# Mutating a nanobody against a bacterial DUF2442 protein

The target is a bacterial DUF2442 domain-containing protein.

Target sequence: MVEVNKAKYLGDYVINLSFNNGRSGNVNLEESLFNDKRAAFAVLRDKSEFSKFKVEHSTLVWGDEFELAAEYLFFLAFKDDPELQDQFKAWGYVA

Starting nanobody, numbered sequentially along the chain: EVQLVESGGGLVQAGGSLRLSCVASGIIVRLEDIAWYRQPPGNERDWVATINLKFKMKADSVKGRFTVSRDNAKNTLYLQMNSLEPEDTATYYCWDFDNGIWGQGTLVTVSS

The two are predicted to dock like this:
């Protein structure tokens, strides 16, 4: 089970994440926020609102109503790692 | 074809808990964007929570009390409802956003 332990805001839509398996990496959430038309994402396109994330429930949370899946964050951080592609396929993030 | 079946409803005292399940059939039916709605007696369906592979979201009225989750191996969504109040009385439905399909519903009655 993938869990986020720690998050550090790097500016723009980029957050450095540390995971429970000892890996850390940067996630850029710009594409995630701008490609989904739901209103919750529109609020987070404002960088001052985006920067208000917290680590709760072992993942990133905004406003106690909206949270990203830790597996999705892990996928975004390591999506080009050839050793993880079978895992990402099993999770449904890649074909 | 996608079929959604809710279960776990029943009668519960205020302050109690229930866990609802929504089961989707077929391997080609992966639960990618599913929501829970509820319909109080004599009222319209209200959005409760959404879950997909990327995020979870819930309505203000249930935050802190309800938790949505999924079990991909069983192709099942759950709604854990805690600290139930009489105002939570409703028929609860799951809805598949991508296919536009409602489940049959499961009735939750919360007594004072």
């Amino acid at each position: 089970m993938v869990e986020v332990n720690k998050a550090k805001y790097l500016g723009d839509y980029v957050i450095n994440l540390s995971f429970n398996n000892g890996r850390s990496g940067n996630v850029n959430l710009e594409e995630s926020l701008f490609n989904d038309k739901r209103a919750a994402f529109a609020v987070l396109r404002d960088k001052s609102e985006f920067s208000k994330f917290k680590v709760e429930h072992s993942t990133l949370v905004w406003g106690d109503e909206f949270e990203l899946a830790a597996e999705y964050l892990f996928f975004l951080a390591f999506k080009d790692d050839p050793e993880l592609q079978d895992q990402f396929k099993a999770w449904g993030y890649v074909a | 074809e996608v079929q959604l079946v809710e279960s776990g409803g029943g009668l519960v005292q205020a302050g109690g808990s229930l866990r609802l399940s929504c089961v989707a059939s077929g391997i080609i039916v992966r639960l990618e964007d599913i929501a829970w709605y509820r319909q109080p007696p004599g009222n319209e369906r209200d959005w409760v929570a959404t879950i997909n592979l990327k995020f979870k979201m819930k309505a203000d009225s249930v935050k802190g009390r309800f938790t949505v989750s999924r079990d991909n191996a069983k192709n099942t969504l759950y709604l854990q409802m805690n600290s139930l109040e009489p105002e939570d009385t409703a028929t609860y439905y799951c809805w598949d956003f991508d296919n536009g399909i409602w489940g049959q519903g499961t009735l939750v009655t919360v007594s004072s």

Every structure and outcome here is a prediction, and none rests on a binding measurement.

1. The first mutant, R30H, T50S, F55Y and K58D, is predicted to diminish binding, so the starting design stays as the reference. In CDR2, F55 nestles among target R38, F41, F66 and L68. Tyrosine keeps the hydrophobic contacts and hydrogen bonds to that arginine. D58 preserves the backbone hydrogen bond to target E65 but puts a negative charge beside it, a possible cost. H30 and S50 give up contacts that were only marginal.

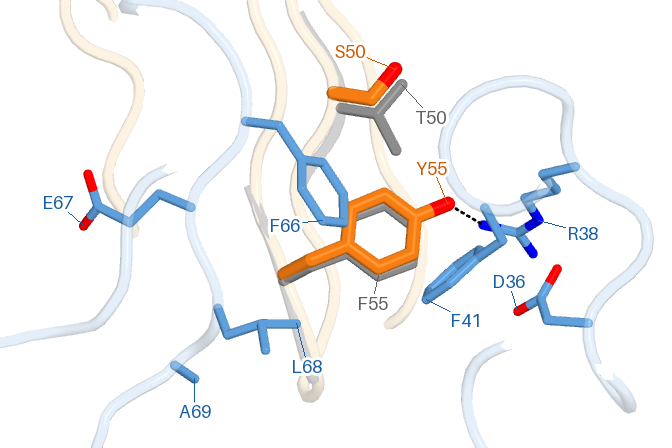
F55Y and T50S near target R38, F41, F66 and L68, with old side chains in gray, new ones in orange and target residues in blue. In every panel, a dashed line is a polar contact in that particular model; the text follows the consensus of the predictions, so the two can differ.

2. R30Y, K54R and G100K together come out ahead in the prediction, and this mutant becomes the reference. Like the lysine, R54 lies against target Y72 and makes a backbone hydrogen bond to target A69. It also forms a salt bridge with target D36, despite the nearby positive charge of target R38. The binder's M57 gains contact with that arginine too. Neither Y30 nor K100 holds a steady contact, so R54 is the likeliest source of the gain.

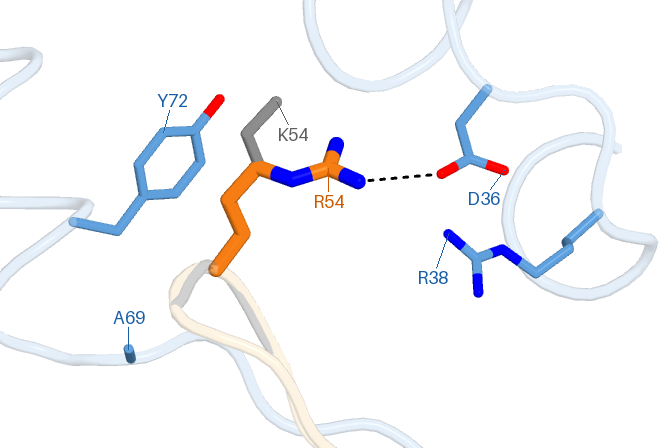
K54R with target D36, R38, A69 and Y72.

3. Combining L53F, R54D and F97Y is computed to be highly unfavorable. The model cannot place this mutant reliably, so any explanation rests on the old contacts. Aspartate at 54 would face target D36 with a like charge, and phenylalanine may be too bulky where L53 meets target G92 and Y93. In CDR3, F97 only grazes target R38 in the reference.

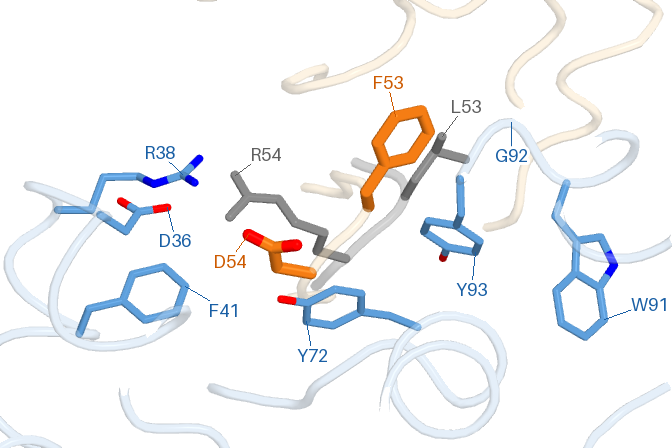
R54D and L53F near target D36, R38, Y72 and Y93.

4. With T50W, R54A, K56I and K58T, the design falls far behind in the prediction, and its position on the target is uncertain. The mutations strip three positive charges from a loop facing target D36, E65 and E67, which plausibly weakens the attraction. Tryptophan also adds considerable bulk where T50 just brushes target R38.

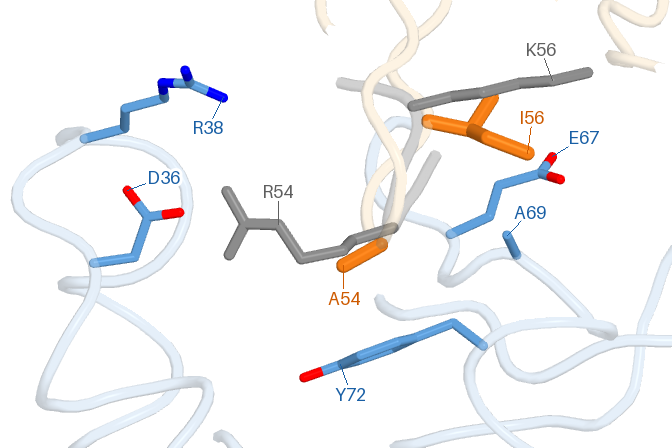
R54A and K56I near target D36, E67, A69 and Y72.

5. The pair L53I and M57Y is predicted to boost binding and is carried into the reference. I53 retains the hydrogen bond to target Y93 and still rests against it, though no longer against target G92. Y57 keeps the methionine's contacts with target A40 and F66 while trading target R38 for E65. Over in CDR1, the unchanged Y30 now leans on target W91 and hydrogen bonds to its backbone. That added anchor may explain the gain, though either mutation could be behind it.

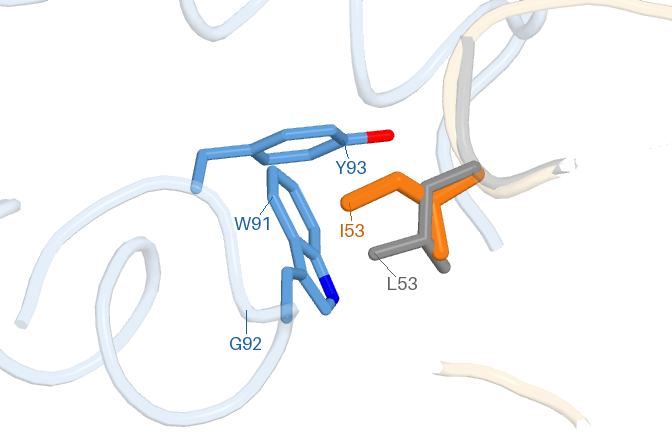
L53I with target W91, G92 and Y93.

6. L31R, T50R, F55H and Y57V are predicted to be severely damaging as a set, and no dependable binding mode emerges. Histidine is more polar than F55 and valine much smaller than Y57, so both probably cover the hydrophobic surface around target F66 less well. R50 would also bring a positive charge toward target R38. The replaced L31 has only a glancing contact with target G92.

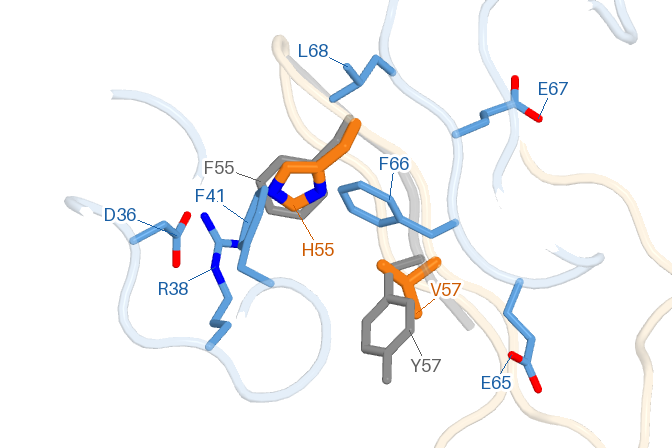
F55H and Y57V near target R38, F41, F66 and L68.

7. The mutant carrying E32Q, D33E, Y57M and D98N comes out far ahead in the prediction and takes over as the reference. E33 keeps the salt bridge to target R38, perhaps with better geometry from its longer side chain. The restored M57 lies against target F41 and F66, and I53 picks up contact with target G92. Q32 and N98 make no lasting contact, but each removes a negative charge, which might help near an acidic target surface. The credit cannot be divided among the four.

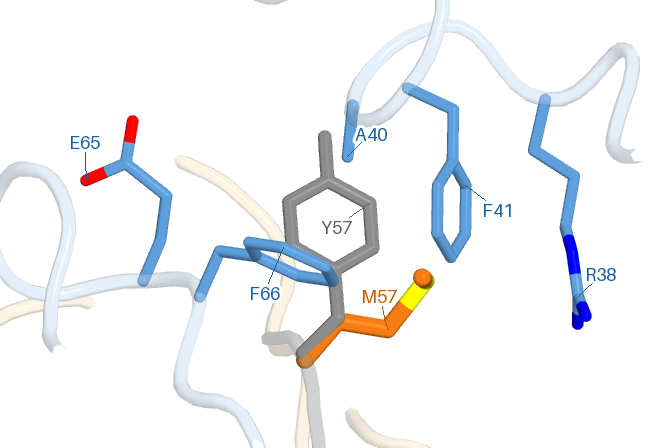
Y57M with target R38, A40, F41, E65 and F66.

8. Returning three CDR1 positions to their starting residues, through Y30R, Q32E and E33D, is predicted to be strongly deleterious. R30 hydrogen bonds to the backbone of target A90, but the tyrosine's hold on target W91 is gone. D33 still pairs with target R38, and E32 stays clear of the interface. The lost aromatic contact is the most visible change, although the shorter acid and the added charge may matter too.

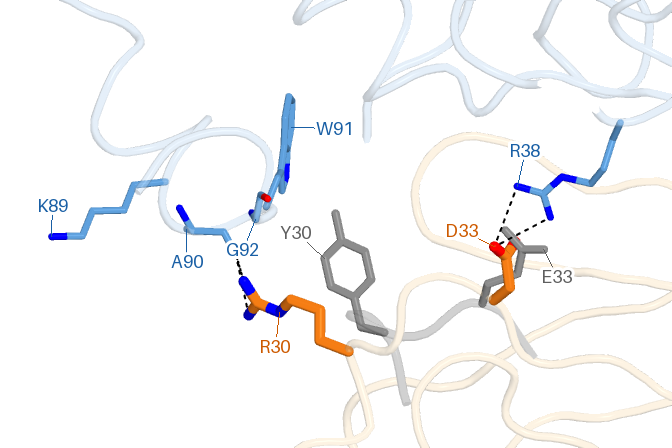
Y30R and E33D near target R38, A90 and W91, with the old binder laid onto the new pose.

9. Predicted binding diminishes sharply with E33A, I53W and F55Y, and the model finds no convincing placement. Alanine cannot supply the salt bridge to target R38. Tryptophan may crowd the spot where I53 fits against target G92 and Y93, while tyrosine brings a polar hydroxyl into a largely hydrophobic site.

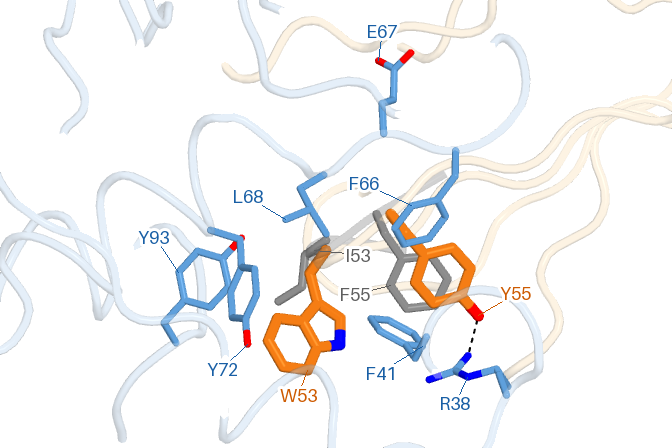
F55Y and I53W near target R38, F41, F66 and Y93.

10. R54M, F55Y and K56N are computed to be very unfavorable together. The backbone hydrogen bonds to target A69 and E67 survive, as expected of bonds that need no particular side chain. M54 still touches target Y72 but cannot form the salt bridge to target D36, and N56 removes a positive charge beside target E67. The binder's M57 also loses target F41. A hydrogen bond from Y55 to target R38 apparently does not compensate.

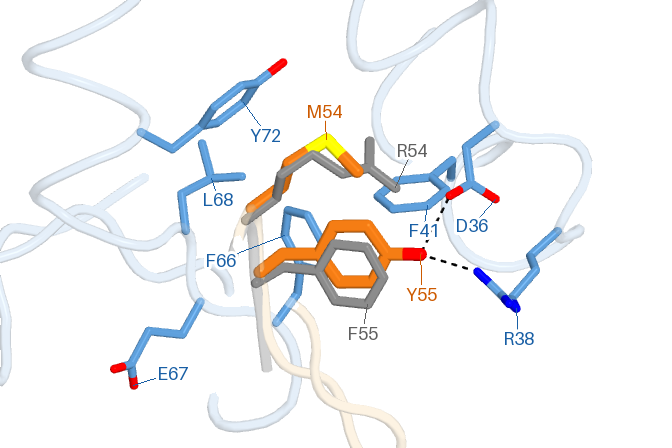
F55Y and R54M near target D36, R38, F66 and Y72.

11. Four CDR2 mutations, I53H, F55Y, K56E and M57S, leave the design far behind in the prediction, without a trustworthy pose. E56 would set a negative charge against target E67. The other three make hydrophobic side chains more polar, and serine is probably too short to reach target F41 and F66 as methionine does.

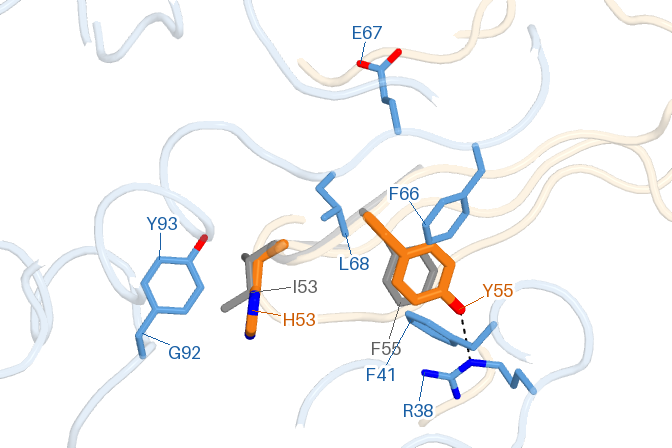
F55Y and I53H near target F41, F66, G92 and Y93.

12. The combination Y30R, I53L, R54N and F55L is predicted to be damaging. L53 reproduces the isoleucine's contacts, but the other positions each give something up. R30 bonds to the backbone of target W91 without lying against the residue, and N54 lacks the salt bridge to target D36. L55 reaches target F41 and F66 but not R38 or L68, suggesting that leucine underfills the site. M57 gains contact with target R38, seemingly too little to offset these losses.

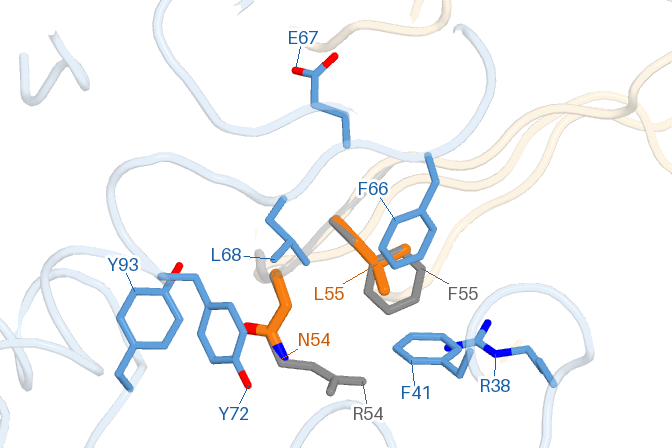
F55L and R54N near target F41, F66, L68 and Y72.

13. For E33D, R54F, K56H and K58N, the computed effect is strongly unfavorable, and the binder's placement is unresolved. Three positive CDR2 side chains become largely neutral, which probably suits target D36, E65 and E67 poorly. D33 can pair with target R38 in earlier designs, so its role here is unclear.

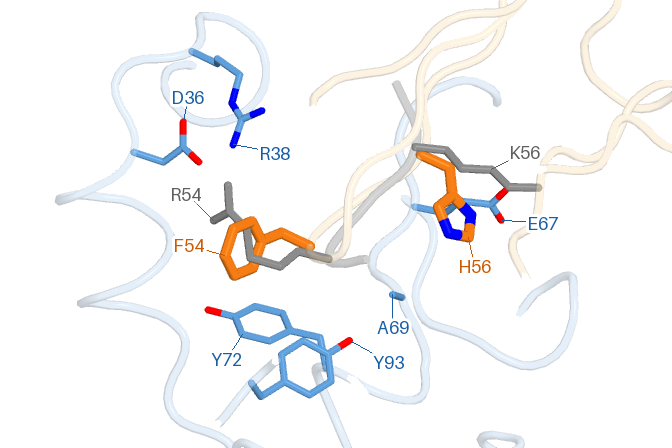
R54F and K56H near target D36, E67 and Y72.

14. Introducing three aromatics with I53F, K56W and M57W is predicted to diminish binding greatly. No reliable complex is available to inspect, but crowding is a reasonable guess, since the loop lies close enough to the target to pair backbones. Position 57 has accommodated tyrosine, so an aromatic ring there is not in itself an obstacle. W56 also gives up the positive charge beside target E67.

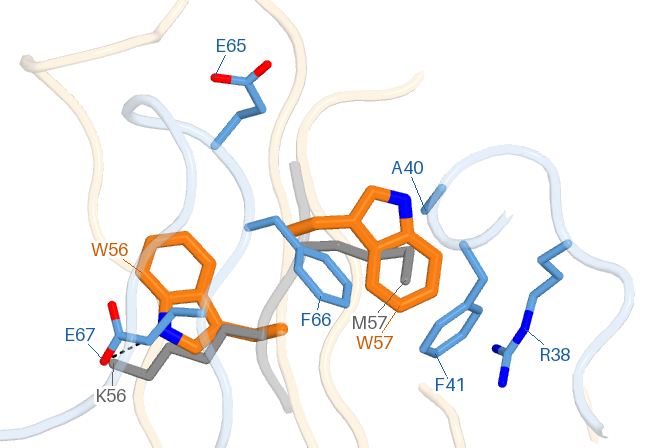
M57W and K56W near target F41, F66 and E67.

15. Y30D with T50W is predicted to be highly deleterious. D30 loses both the hydrogen bond and the close contact with target W91. W50 now presses against target R38, while the binder's M57 loses touch with target F41. The extra bulk may disturb the neighboring fit, and the contact it adds does not appear to repay those losses.

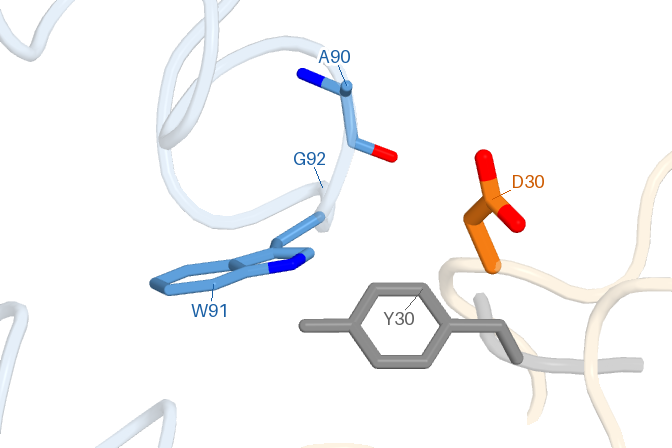
Y30D near target A90, W91 and G92, with the old binder laid onto the new pose.

16. A mutant with Y30D, F55Y, K56I and M57L comes out far behind in the prediction. Again, D30 leaves target W91 unattended. Y55 stays against target F41, F66 and L68 but no longer engages R38. I56 keeps its contact and backbone bond with target E67, without the complementary charge, and L57 touches target A40 in place of F41. The cost is probably shared among these changes.

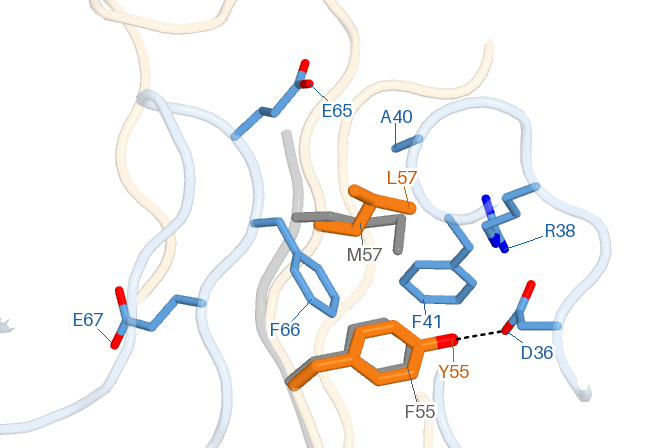
F55Y and M57L near target R38, A40, F41 and F66.

17. Y30K, E33G, R54Y and F55Y are computed to be markedly unfavorable. K30 leaves target W91 and merely skims target K89. G33 and Y54 forfeit the salt bridges to target R38 and D36, respectively, and M57 shifts from target F41 to A40. Y54 adds contact with target Y93 and Y55 hydrogen bonds to target R38, but these seem poor substitutes for the charge pairs and the aromatic anchor.

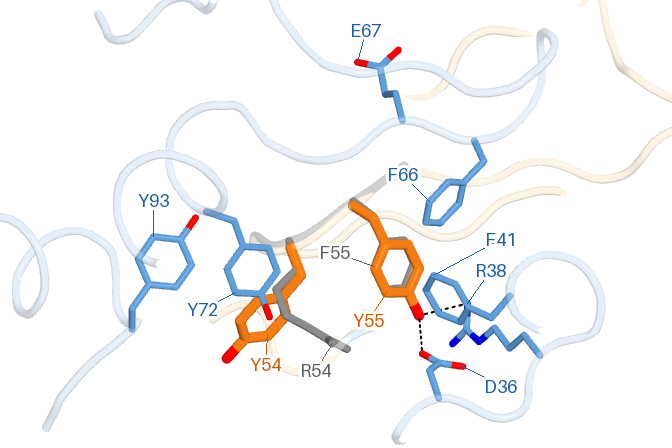
F55Y and R54Y near target D36, R38, Y72 and Y93.

The best design overall is mutant 7, which comes out far ahead of the start and has a confidently predicted interface. It carries R30Y, E32Q, D33E, L53I, K54R, D98N and G100K.

Final sequence: EVQLVESGGGLVQAGGSLRLSCVASGIIVYLQEIAWYRQPPGNERDWVATINIRFKMKADSVKGRFTVSRDNAKNTLYLQMNSLEPEDTATYYCWDFNNKIWGQGTLVTVSS

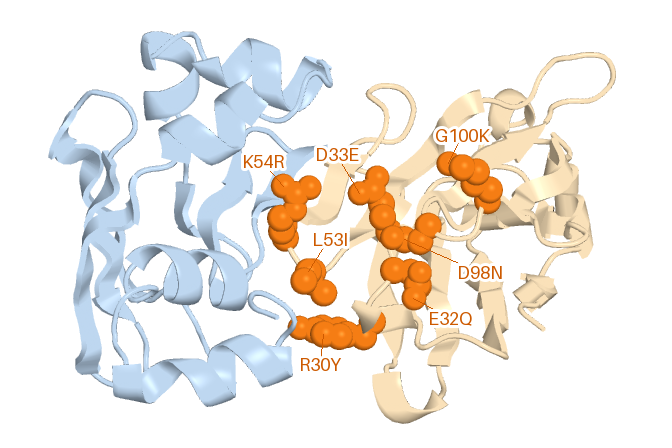
The final complex, with the target in pale blue, the binder in pale orange and side chains that differ from the start as orange spheres.

Against this target, the predictions favor a CDR2 whose backbone pairs with target E65, E67 and A69 through binder positions 58, 56 and 54. They favor positive side chains there: lysines at 56 and 58, and an arginine at 54 that reaches target D36 while lying against target Y72. Between them, F55 and M57 cover the hydrophobic patch around target F41 and F66, and a medium-sized aliphatic residue at 53 fits target G92 and Y93. In CDR1, the preferred residues are tyrosine at 30 for target W91 and an acid at 33 for target R38, with glutamate in the best design. Framework K63 and G64 extend the interface to target D64.

The predictions disfavor removing the salt bridges, neutralizing or reversing the positive charges of CDR2, and putting large side chains at 50 or rings at 53. Every mutant that replaces F55 also falls behind, even when tyrosine adds a hydrogen bond. Since the mutations always come in groups, these preferences are inferences from recurring patterns, and none isolates the effect of a single residue.